The target is the ribosomal silencing factor RsfS from Actinomycetota: MLDTKEIVRIATYKAYEKKAENIIVLDLRNLLSITDYFVICEGKNERQVDYISDFIQEKLREKKEKPIGVEGKGKNGWILLDYGSVVIHVFTTEVRDYYQIERLWKDAPQIEWEENPKHKV

The starting design is a helical minibinder of 81 residues: SKFKAAVEAFFEAKDFYKGLGKLEDALPLLKALARRAVIIYKEEGGEDAEEEWEEIASEEDPAEAVERLVELVEELRREMQ

Folding the sequences together gives this model.
């Protein structure tokens, strides 16, 4: 079982590997007690949204992480992967602009989804 | 409690998208939040309501699905009292 930050790392890196754009992580720990992070990203079309979602799920399953829920499909322009402490949203660009999900909990800080190696030196 | 927080998150999302006039389009998020409330309800001593959630999740009419999700979450809140 992975810790929460490892789930975020896999989700963001695998989305990036499949050419997802505008990848952000919202820190919800101070706003909600039911989850720690949203990972939000977008693909250019419905097929890419399916591919990004499938790839993230595949890589998390290899690490023995199974979602507690999956909602939506690429045809809807929005797939939601619920991993408990991390909820992953994959949108088409158009649907992301339409739903404005990052405004729902508008005070959530965005965090960087990878650590800067120079900072550790 | 985590159950109270899950119910609040569900209604906050519902009200946000209702205010945008996009309530039915937010069904993926509303389903996920309602399922979270169902799971936590059971963890905190309530009866298992997952079958009811799954029946609603298979609803083909988005407006009906939203209405039934709201009814489910309100029912769980009342029963937890």
């Amino acid at each position: 079982m992975l810790d929460t930050k490892e789930i975020v790392r896999i989700a963001t890196y695998k989305a990036y590997e499949k050419k997802a754009e505008n990848i952000i992580v919202l820190d919800l720990r101070n706003l909600l007690s039911i989850t720690d992070y949203f990972v939000i990203c977008e693909g250019k079309n419905e097929r890419q949204v399916d591919y990004i979602s499938d790839f993230i799920q595949e890589k998390l399953r290899e690490k023995k992480e199974k979602p507690i829920g999956v909602e939506g499909k690429g045809k809807n322009g929005w797939i939601l992967l619920d991993y408990g402490s991390v909820v992953i949203h994959v949108f088409t660009t158009e649907v992301r602009d339409y739903y404005q999900i990052e405004r729902l909990w508008k005070d959530a800080p965005q965090i960087e989804w990878e650590e800067n190696p120079k900072h550790k030196v | 409690s985590k159950f109270k927080a899950a119910v609040e998150a569900f209604f906050e999302a519902k009200d946000f998208y209702k205010g945008l006039g996009k309530l039915e389009d937010a069904l993926p998020l509303l389903k996920a939040l309602a399922r979270r409330a169902v799971i936590i309800y059971k963890e905190e001593g309530g009866e298992d309501a997952e079958e009811e959630w799954e029946e609603i999740a298979s609803e083909e009419d988005p407006a009906e699905a939203v209405e039934r999700l709201v009814e489910l979450v309100e029912e769980l809140r009342r029963e937890m009292q």

The site on RsfS spans a sheet bearing Glu71, Trp78, Leu80 and Asp82, a loop containing Leu32 and Ile34, and a largely helical stretch from Tyr98 to Trp105. The binder meets it mainly with helix 1, helix 2 and the loop between them. All structures here are computed, and every outcome comes from assessing the modelled interface, not from an experiment. Each candidate makes substitutions in the best binder so far, called the parent sequence, and is compared with it.

Binder Tyr17, in helix 1, rests against target Tyr99 and hydrogen-bonds to its backbone. What does Y17N do?

Predicted binding is reduced, and the model cannot place the binder with confidence. Asparagine is probably too short to stand in for the ring and its hydroxyl, so Tyr17 stays.

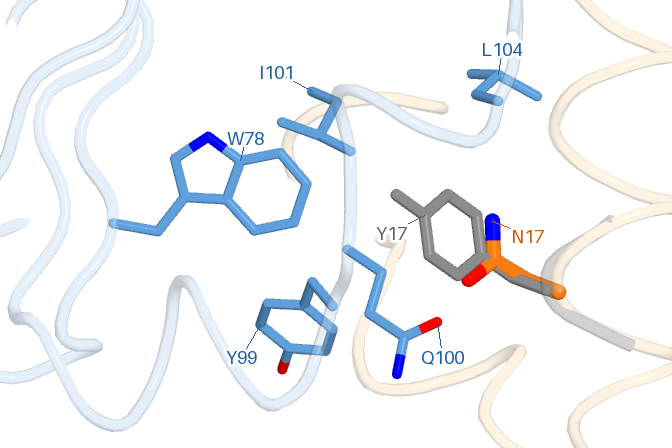
Y17N is laid onto the parent's pose near target Trp78, Tyr99 and Ile101, with the old side chain gray, the new one orange and target residues blue. Each close-up shows one of several predicted models, with close polar atoms joined by dashes; the description keeps to bonds found in a majority of the models.

Binder Ala9, in helix 1, only grazes target Leu32, Ile34 and Trp105. How does A9R fare?

Predicted binding is essentially unchanged. Arg9 lies against those residues and hydrogen-bonds to the backbone of target Leu32, but the cost of confining a flexible, charged side chain may cancel the gain. The parent sequence is kept.

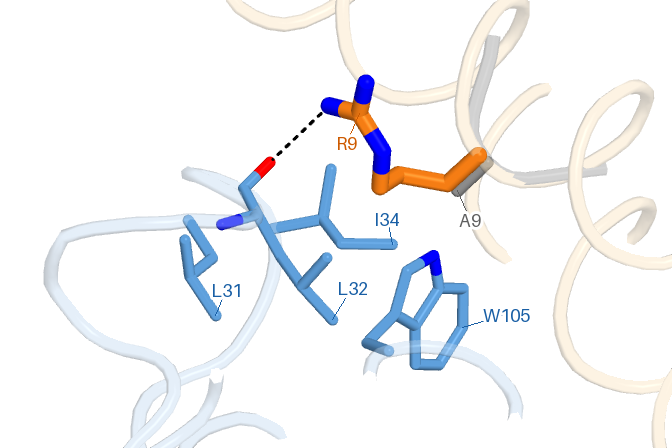
A9R is shown beside target Leu32, Ile34 and Trp105.

What if A9F fills that lightly touching position while W53V removes a helix 3 tryptophan that leans on target Glu71?

This candidate is less likely to bind, by the model, and is dropped. Phe9 meets target Leu32, Ile34 and Trp105, while Val53 makes no lasting contact. Binder Lys31 and Arg35 gain salt bridges to target Glu71, but binder Glu12 loses its hydrogen bond to target Trp105. Either substitution could be responsible.

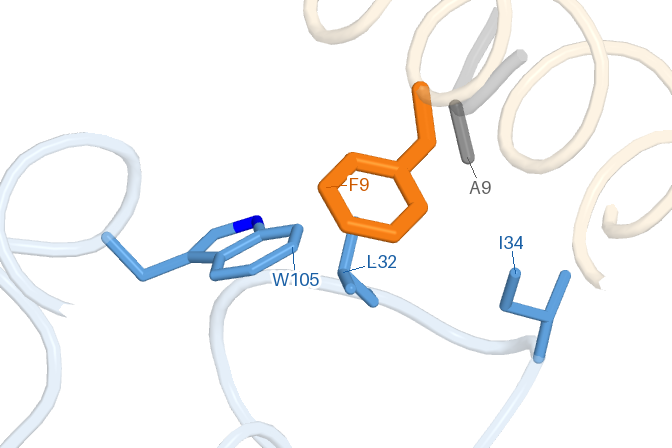
A9F is shown with target Leu32, Ile34 and Trp105.

Binder Glu12 in helix 1 touches and hydrogen-bonds to target Trp105, and binder Lys22 in the loop touches target Tyr98 and bonds to its backbone. What follows from combining A9L, E12V and K22W?

Predicted binding is greatly reduced, with no reliable pose to inspect. Losing polar anchors is a plausible cause, though the substitutions cannot be judged separately. None is kept.

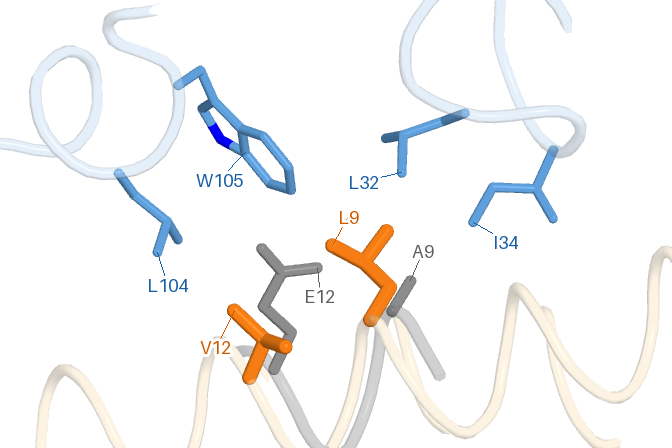
A9L and E12V appear near target Leu32, Ile34, Leu104 and Trp105.

Binder Leu30, in helix 2, has no consistent contact with the target. Does L30Y matter?

It greatly improves predicted binding, and this candidate becomes the parent sequence. Tyr30 has no consistent target contact either, so the contacts do not explain the gain. The ring may help settle the binder's own helices.

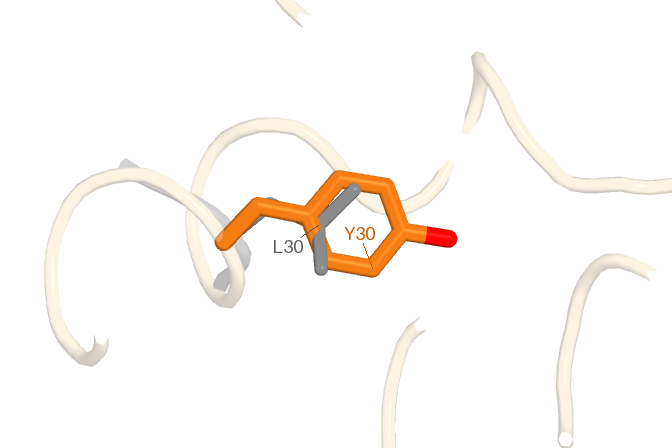
L30Y is shown with no target residue close enough to draw.

Neither Tyr30 nor Ala37 in the binder's helix 2 steadily touches RsfS. What happens with Y30L and A37V?

Predicted binding is reduced, and the parent sequence stands. Both new residues also lack steady target contact, and binder Ala26 loses its contact with target Trp78. Removing Tyr30 is the likely cause, given its effect alone.

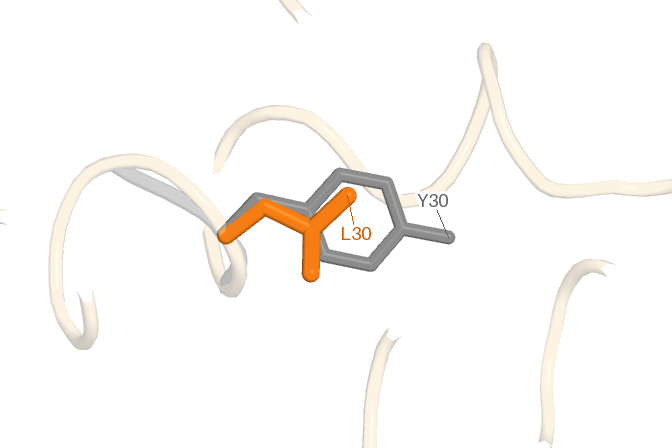
Y30L is shown without any nearby target residue.

Binder Lys22 bonds to the backbone of target Tyr98, and Pro28 in helix 2 sits against target Glu71 and Trp78. How do K22L and P28G compare?

The model rates this pair less likely to bind, so it is discarded. Leu22 touches target Tyr98 and Tyr99 without the hydrogen bond, Gly28 only brushes target Glu71 and Leu80, and binder Asp25 lets go of Tyr98. Glycine may leave a gap and loosen the helix, although its effect is not isolated.

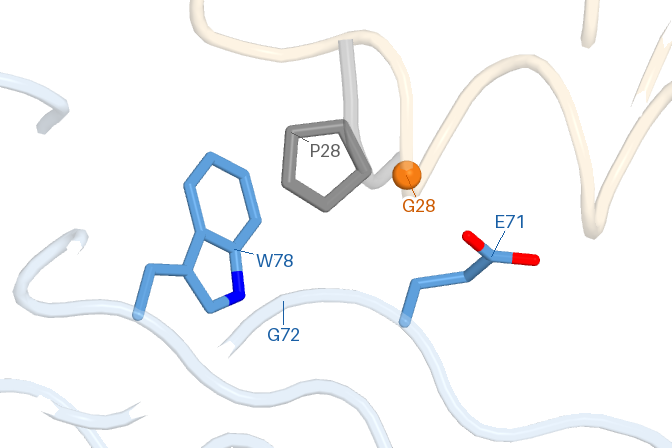
P28G appears beside target Glu71, Gly72 and Trp78.

Binder Ala13, in helix 1, lightly touches target Leu104. What is the effect of A13R?

Predicted binding falls sharply, so alanine stays. Arg13 presses on target Leu104 and Trp105, while binder Glu12 loses its bond to Trp105 and binder Phe16 leaves target Arg103. The long side chain seems to displace its neighbours.

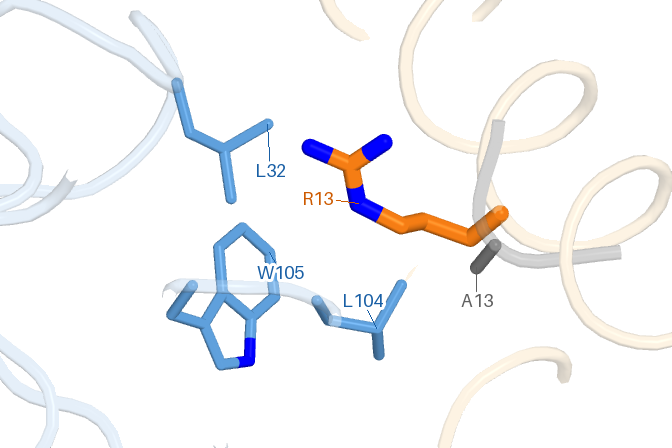
A13R is drawn with target Leu32, Leu104 and Trp105.

Earlier in helix 1, binder Ala6 just reaches target Ile34. What does A6R bring?

The candidate is far less likely to bind, by the model, and is set aside. Arg6 contacts Ile34 and bonds to its backbone, but binder Arg36 loses its own bond there and its salt bridge to target Asp82. The arginines may be competing for the same spot.

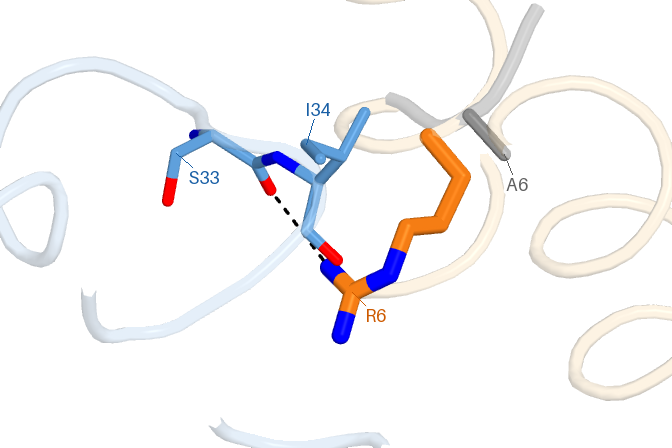
A6R is shown next to target Ser33 and Ile34.

Binder Phe16 in helix 1 covers target Arg103 and Leu104. In helix 2, Leu29 touches target Trp78, while Arg36 pairs with target Asp82 and bonds to the target backbone at Ile34 and Gly84. What do F16Y, L29F and R36K do together?

They greatly reduce predicted binding and are not kept. Tyr16 trades the Arg103 contact for a bond to the backbone of target Gln100. Phe29 reaches target Phe38, His89, Ile101, Leu104 and Trp105 as well as Trp78, and Lys36 keeps the salt bridge but loses the Ile34 bond. Crowding or lost hydrogen bonding could outweigh the added contact.

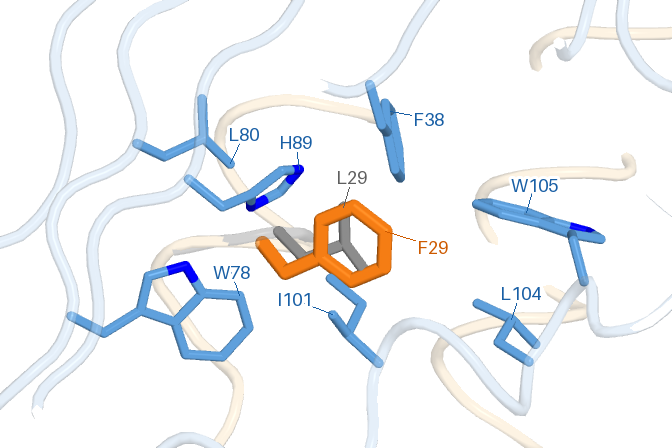
L29F is shown among target Phe38, Trp78, His89, Ile101, Leu104 and Trp105.

Binder Ala32, in helix 2, rests on target Leu80, and binder Lys22 still bonds to target Tyr98. How does a candidate with K22E and A32N fare?

Predicted binding is improved, making this the parent sequence. Asn32 keeps the Leu80 contact and hydrogen-bonds to target Asp82. In the binder's loop, Glu22 has no steady target contact, and Leu23 replaces Asp25 against Tyr98. The benefit could come from the new bond or the shifted loop.

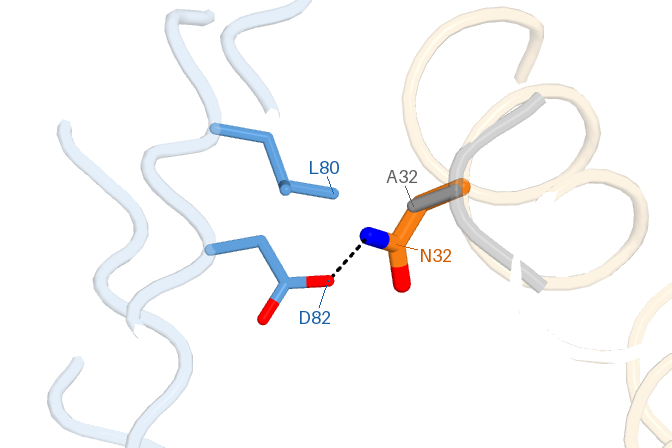
A32N appears with target Leu80 and Asp82.

Binder Leu29 still touches target Trp78, and Arg36 still links target Ile34, Asp82 and Gly84. What happens with L29F and R36K when binder Phe16 is left alone?

Again predicted binding is greatly reduced, and the pair is dropped. Phe29 enters the same pocket, while Lys36 keeps the salt bridge but makes neither backbone bond. Lysine probably cannot mimic arginine's branched hydrogen-bonding group, though an oversized Phe29 remains an equally possible cause.

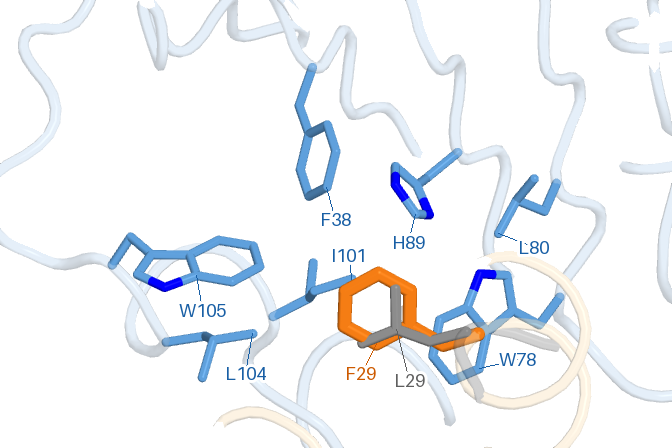
L29F is drawn with target Phe38, Trp78, Leu80, His89 and Ile101.

Binder Tyr17 retains its contact and backbone bond with target Tyr99. What does Y17Q change?

It lowers predicted binding, so tyrosine stays. Gln17 scarcely reaches Tyr99, and binder Glu12 parts from target Trp105. Since both amides fall short here, the position appears to need tyrosine's reach and aromatic surface.

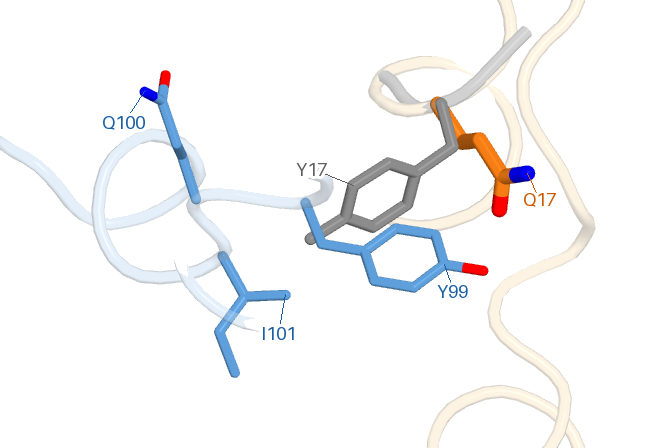
Y17Q is shown near target Tyr99, Gln100 and Ile101.

In helix 2, binder Pro28 meets target Glu71 and Trp78, while Ile40 skims target Ile34. What comes of P28I and I40F?

The candidate is more likely to bind, by the model, and becomes the parent sequence. Ile28 extends its contacts to target Gly72, Asn76 and Leu80, Phe40 settles against Ile34, and binder Glu24 gains contact with target Tyr98. Fuller hydrophobic packing is a likely reason, with the share of each substitution unknown.

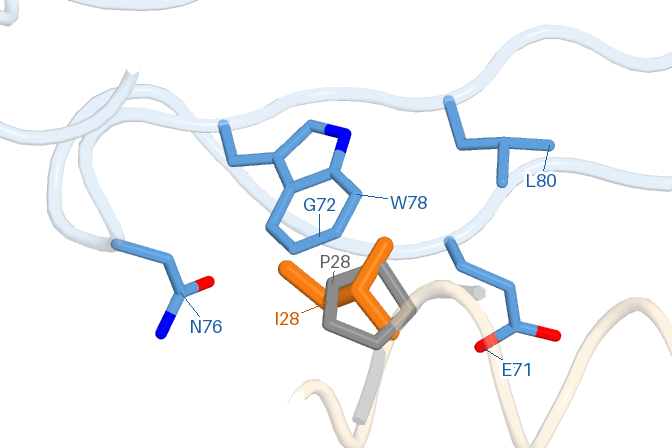
P28I appears among target Glu71, Gly72, Asn76, Trp78 and Leu80.

Binder Glu24, in the loop, lies against target Tyr98 and bonds to it through its own backbone. How does E24F perform?

Predicted binding is reduced, and glutamate is retained. Phe24 touches Tyr98 without the hydrogen bond, and binder Ala6 slips off target Ile34. The loop's backbone position may matter more than an added ring.

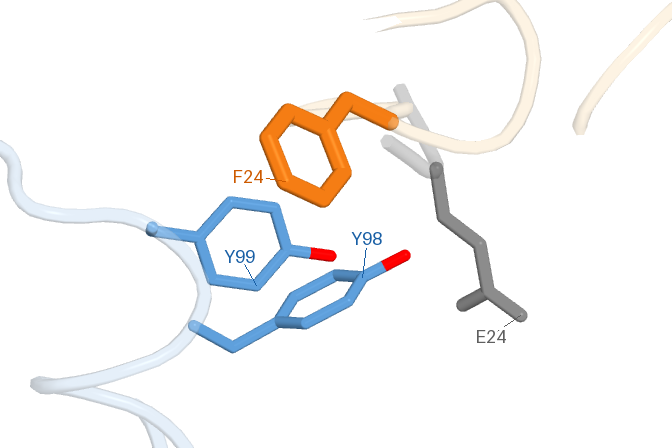
E24F is shown beside target Tyr98 and Tyr99.

Binder Phe16 covers target Arg103 and Leu104, while Asn32 touches target Leu80 and bonds to target Asp82. What about F16M with N32S?

By the model, binding becomes less likely, so neither is kept. Met16 and Ser32 preserve the packing partners, but the Asp82 bond disappears, as does binder Glu12's hold on target Trp105. A flexible methionine may support helix 1 less well, though serine could also contribute.

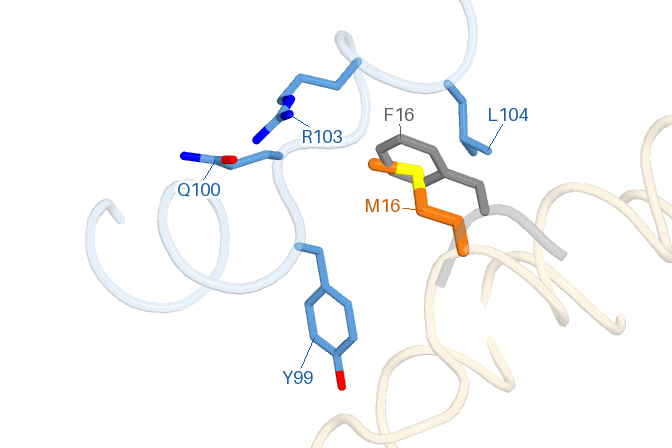
F16M is drawn with target Tyr99, Gln100, Arg103 and Leu104.

Binder Glu22 now grazes target Tyr98, and Glu50 and Ser58 in helix 3 make no steady target contact. What do E22K, E50M and S58A do?

They leave predicted binding about the same, and the parent sequence stands. Lys22 regains its bond to the Tyr98 backbone, while Met50 and Ala58 stay off the interface. Binder Arg35 swaps a backbone bond with target Ile68 for a salt bridge with target Glu71. The Lys22 bond appears dispensable.

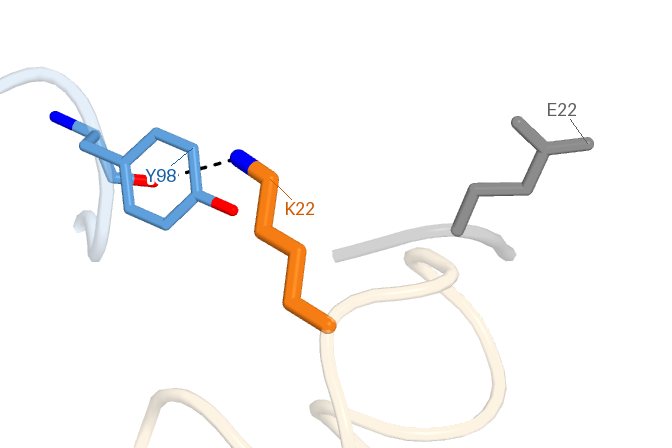
E22K is shown near target Tyr98, with the old binder laid onto the new pose.

Binder Ala26, in the loop, touches target Trp78 and Tyr99, Asn32 engages target Leu80 and Asp82, and Ala37 lies off the interface. What results from A26P, N32A and A37V?

Predicted binding improves, and all three are carried forward. Pro26 keeps the same partners, Ala32 retains Leu80 but gives up the Asp82 bond, and Val37 stays clear of the target. Binder Leu23 gains contact with target Tyr99, and binder Arg35 with target Ile68 and Gly69. Proline may stiffen the loop in a useful shape, but no candidate tests it alone.

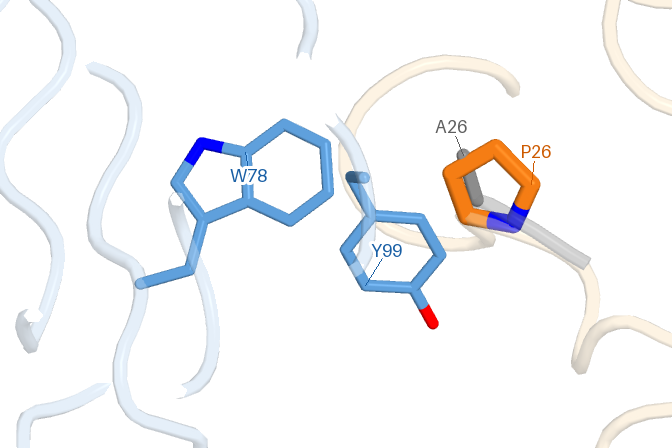
A26P appears beside target Trp78 and Tyr99.

Binder Ala6 brushes target Ile34, while Arg35 in helix 2 lies along target Ile68 and Gly69 and forms a salt bridge with target Glu71. How do A6D and R35H fare?

Predicted binding is reduced, and the pair is discarded. Asp6 contacts Ile34, but binder Phe40 no longer does, and His35 hardly reaches the target strand and lacks the salt bridge. Either the shorter histidine or a charge beside hydrophobic Ile34 could account for this.

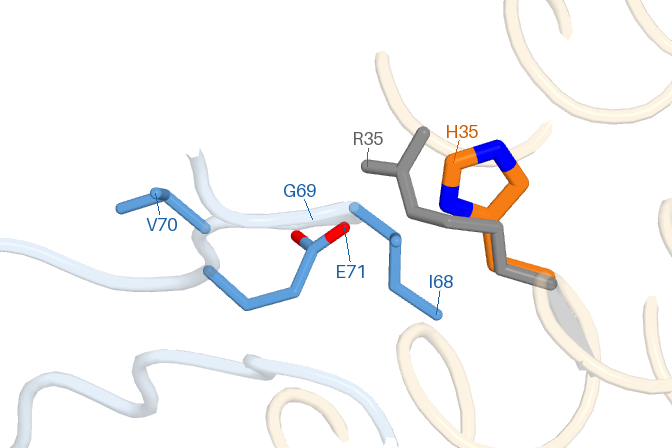
R35H is shown along target Ile68, Gly69, Val70 and Glu71.

The best design overall carries K22E, A26P, P28I, L30Y, A37V and I40F, and has a confidently modelled interface with greatly improved predicted binding over the start: SKFKAAVEAFFEAKDFYKGLGELEDPLILYKALARRVVIFYKEEGGEDAEEEWEEIASEEDPAEAVERLVELVEELRREMQ

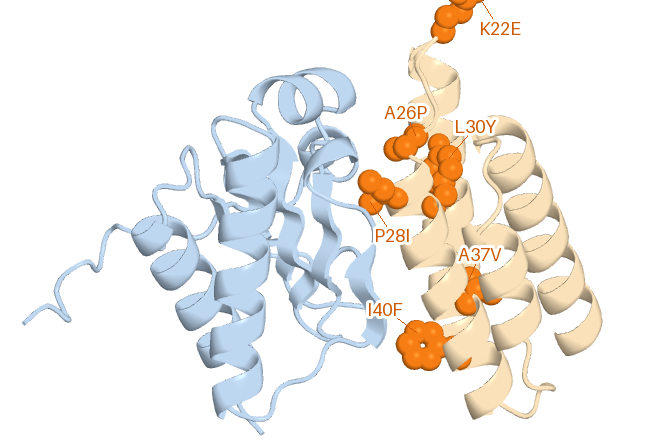
The final complex shows the target in pale blue and the binder in pale orange, with side chains that differ from the start as orange spheres.

The predictions favor a binder that lays hydrophobic side chains across the target's sheet. Binder Pro26, Ile28, Leu29 and a small Ala32 cover target Trp78 and Leu80, while binder Phe40 meets the target loop at Ile34. Arginines appear to suit the polar rim, with binder Arg35 pairing with target Glu71, and binder Arg36 with target Asp82 and the nearby backbone.

Along target Tyr98 to Trp105, the models favor aromatic binder residues at 16 and 17, a small one at 13, and Glu12 as a hydrogen-bond partner for Trp105. The binder's loop backbone at 24 and 25 bonds to the target's tyrosines. Binder Tyr30 gives the only predicted gain traced to a single substitution, despite making no steady target contact.

The predictions argue against arginine at binder positions 6 and 13, amides at 17, phenylalanine at 24, and L29F combined with R36K. Added contact tends not to improve predicted binding when it displaces the hydrogen bonds of binder Glu12 or Arg36.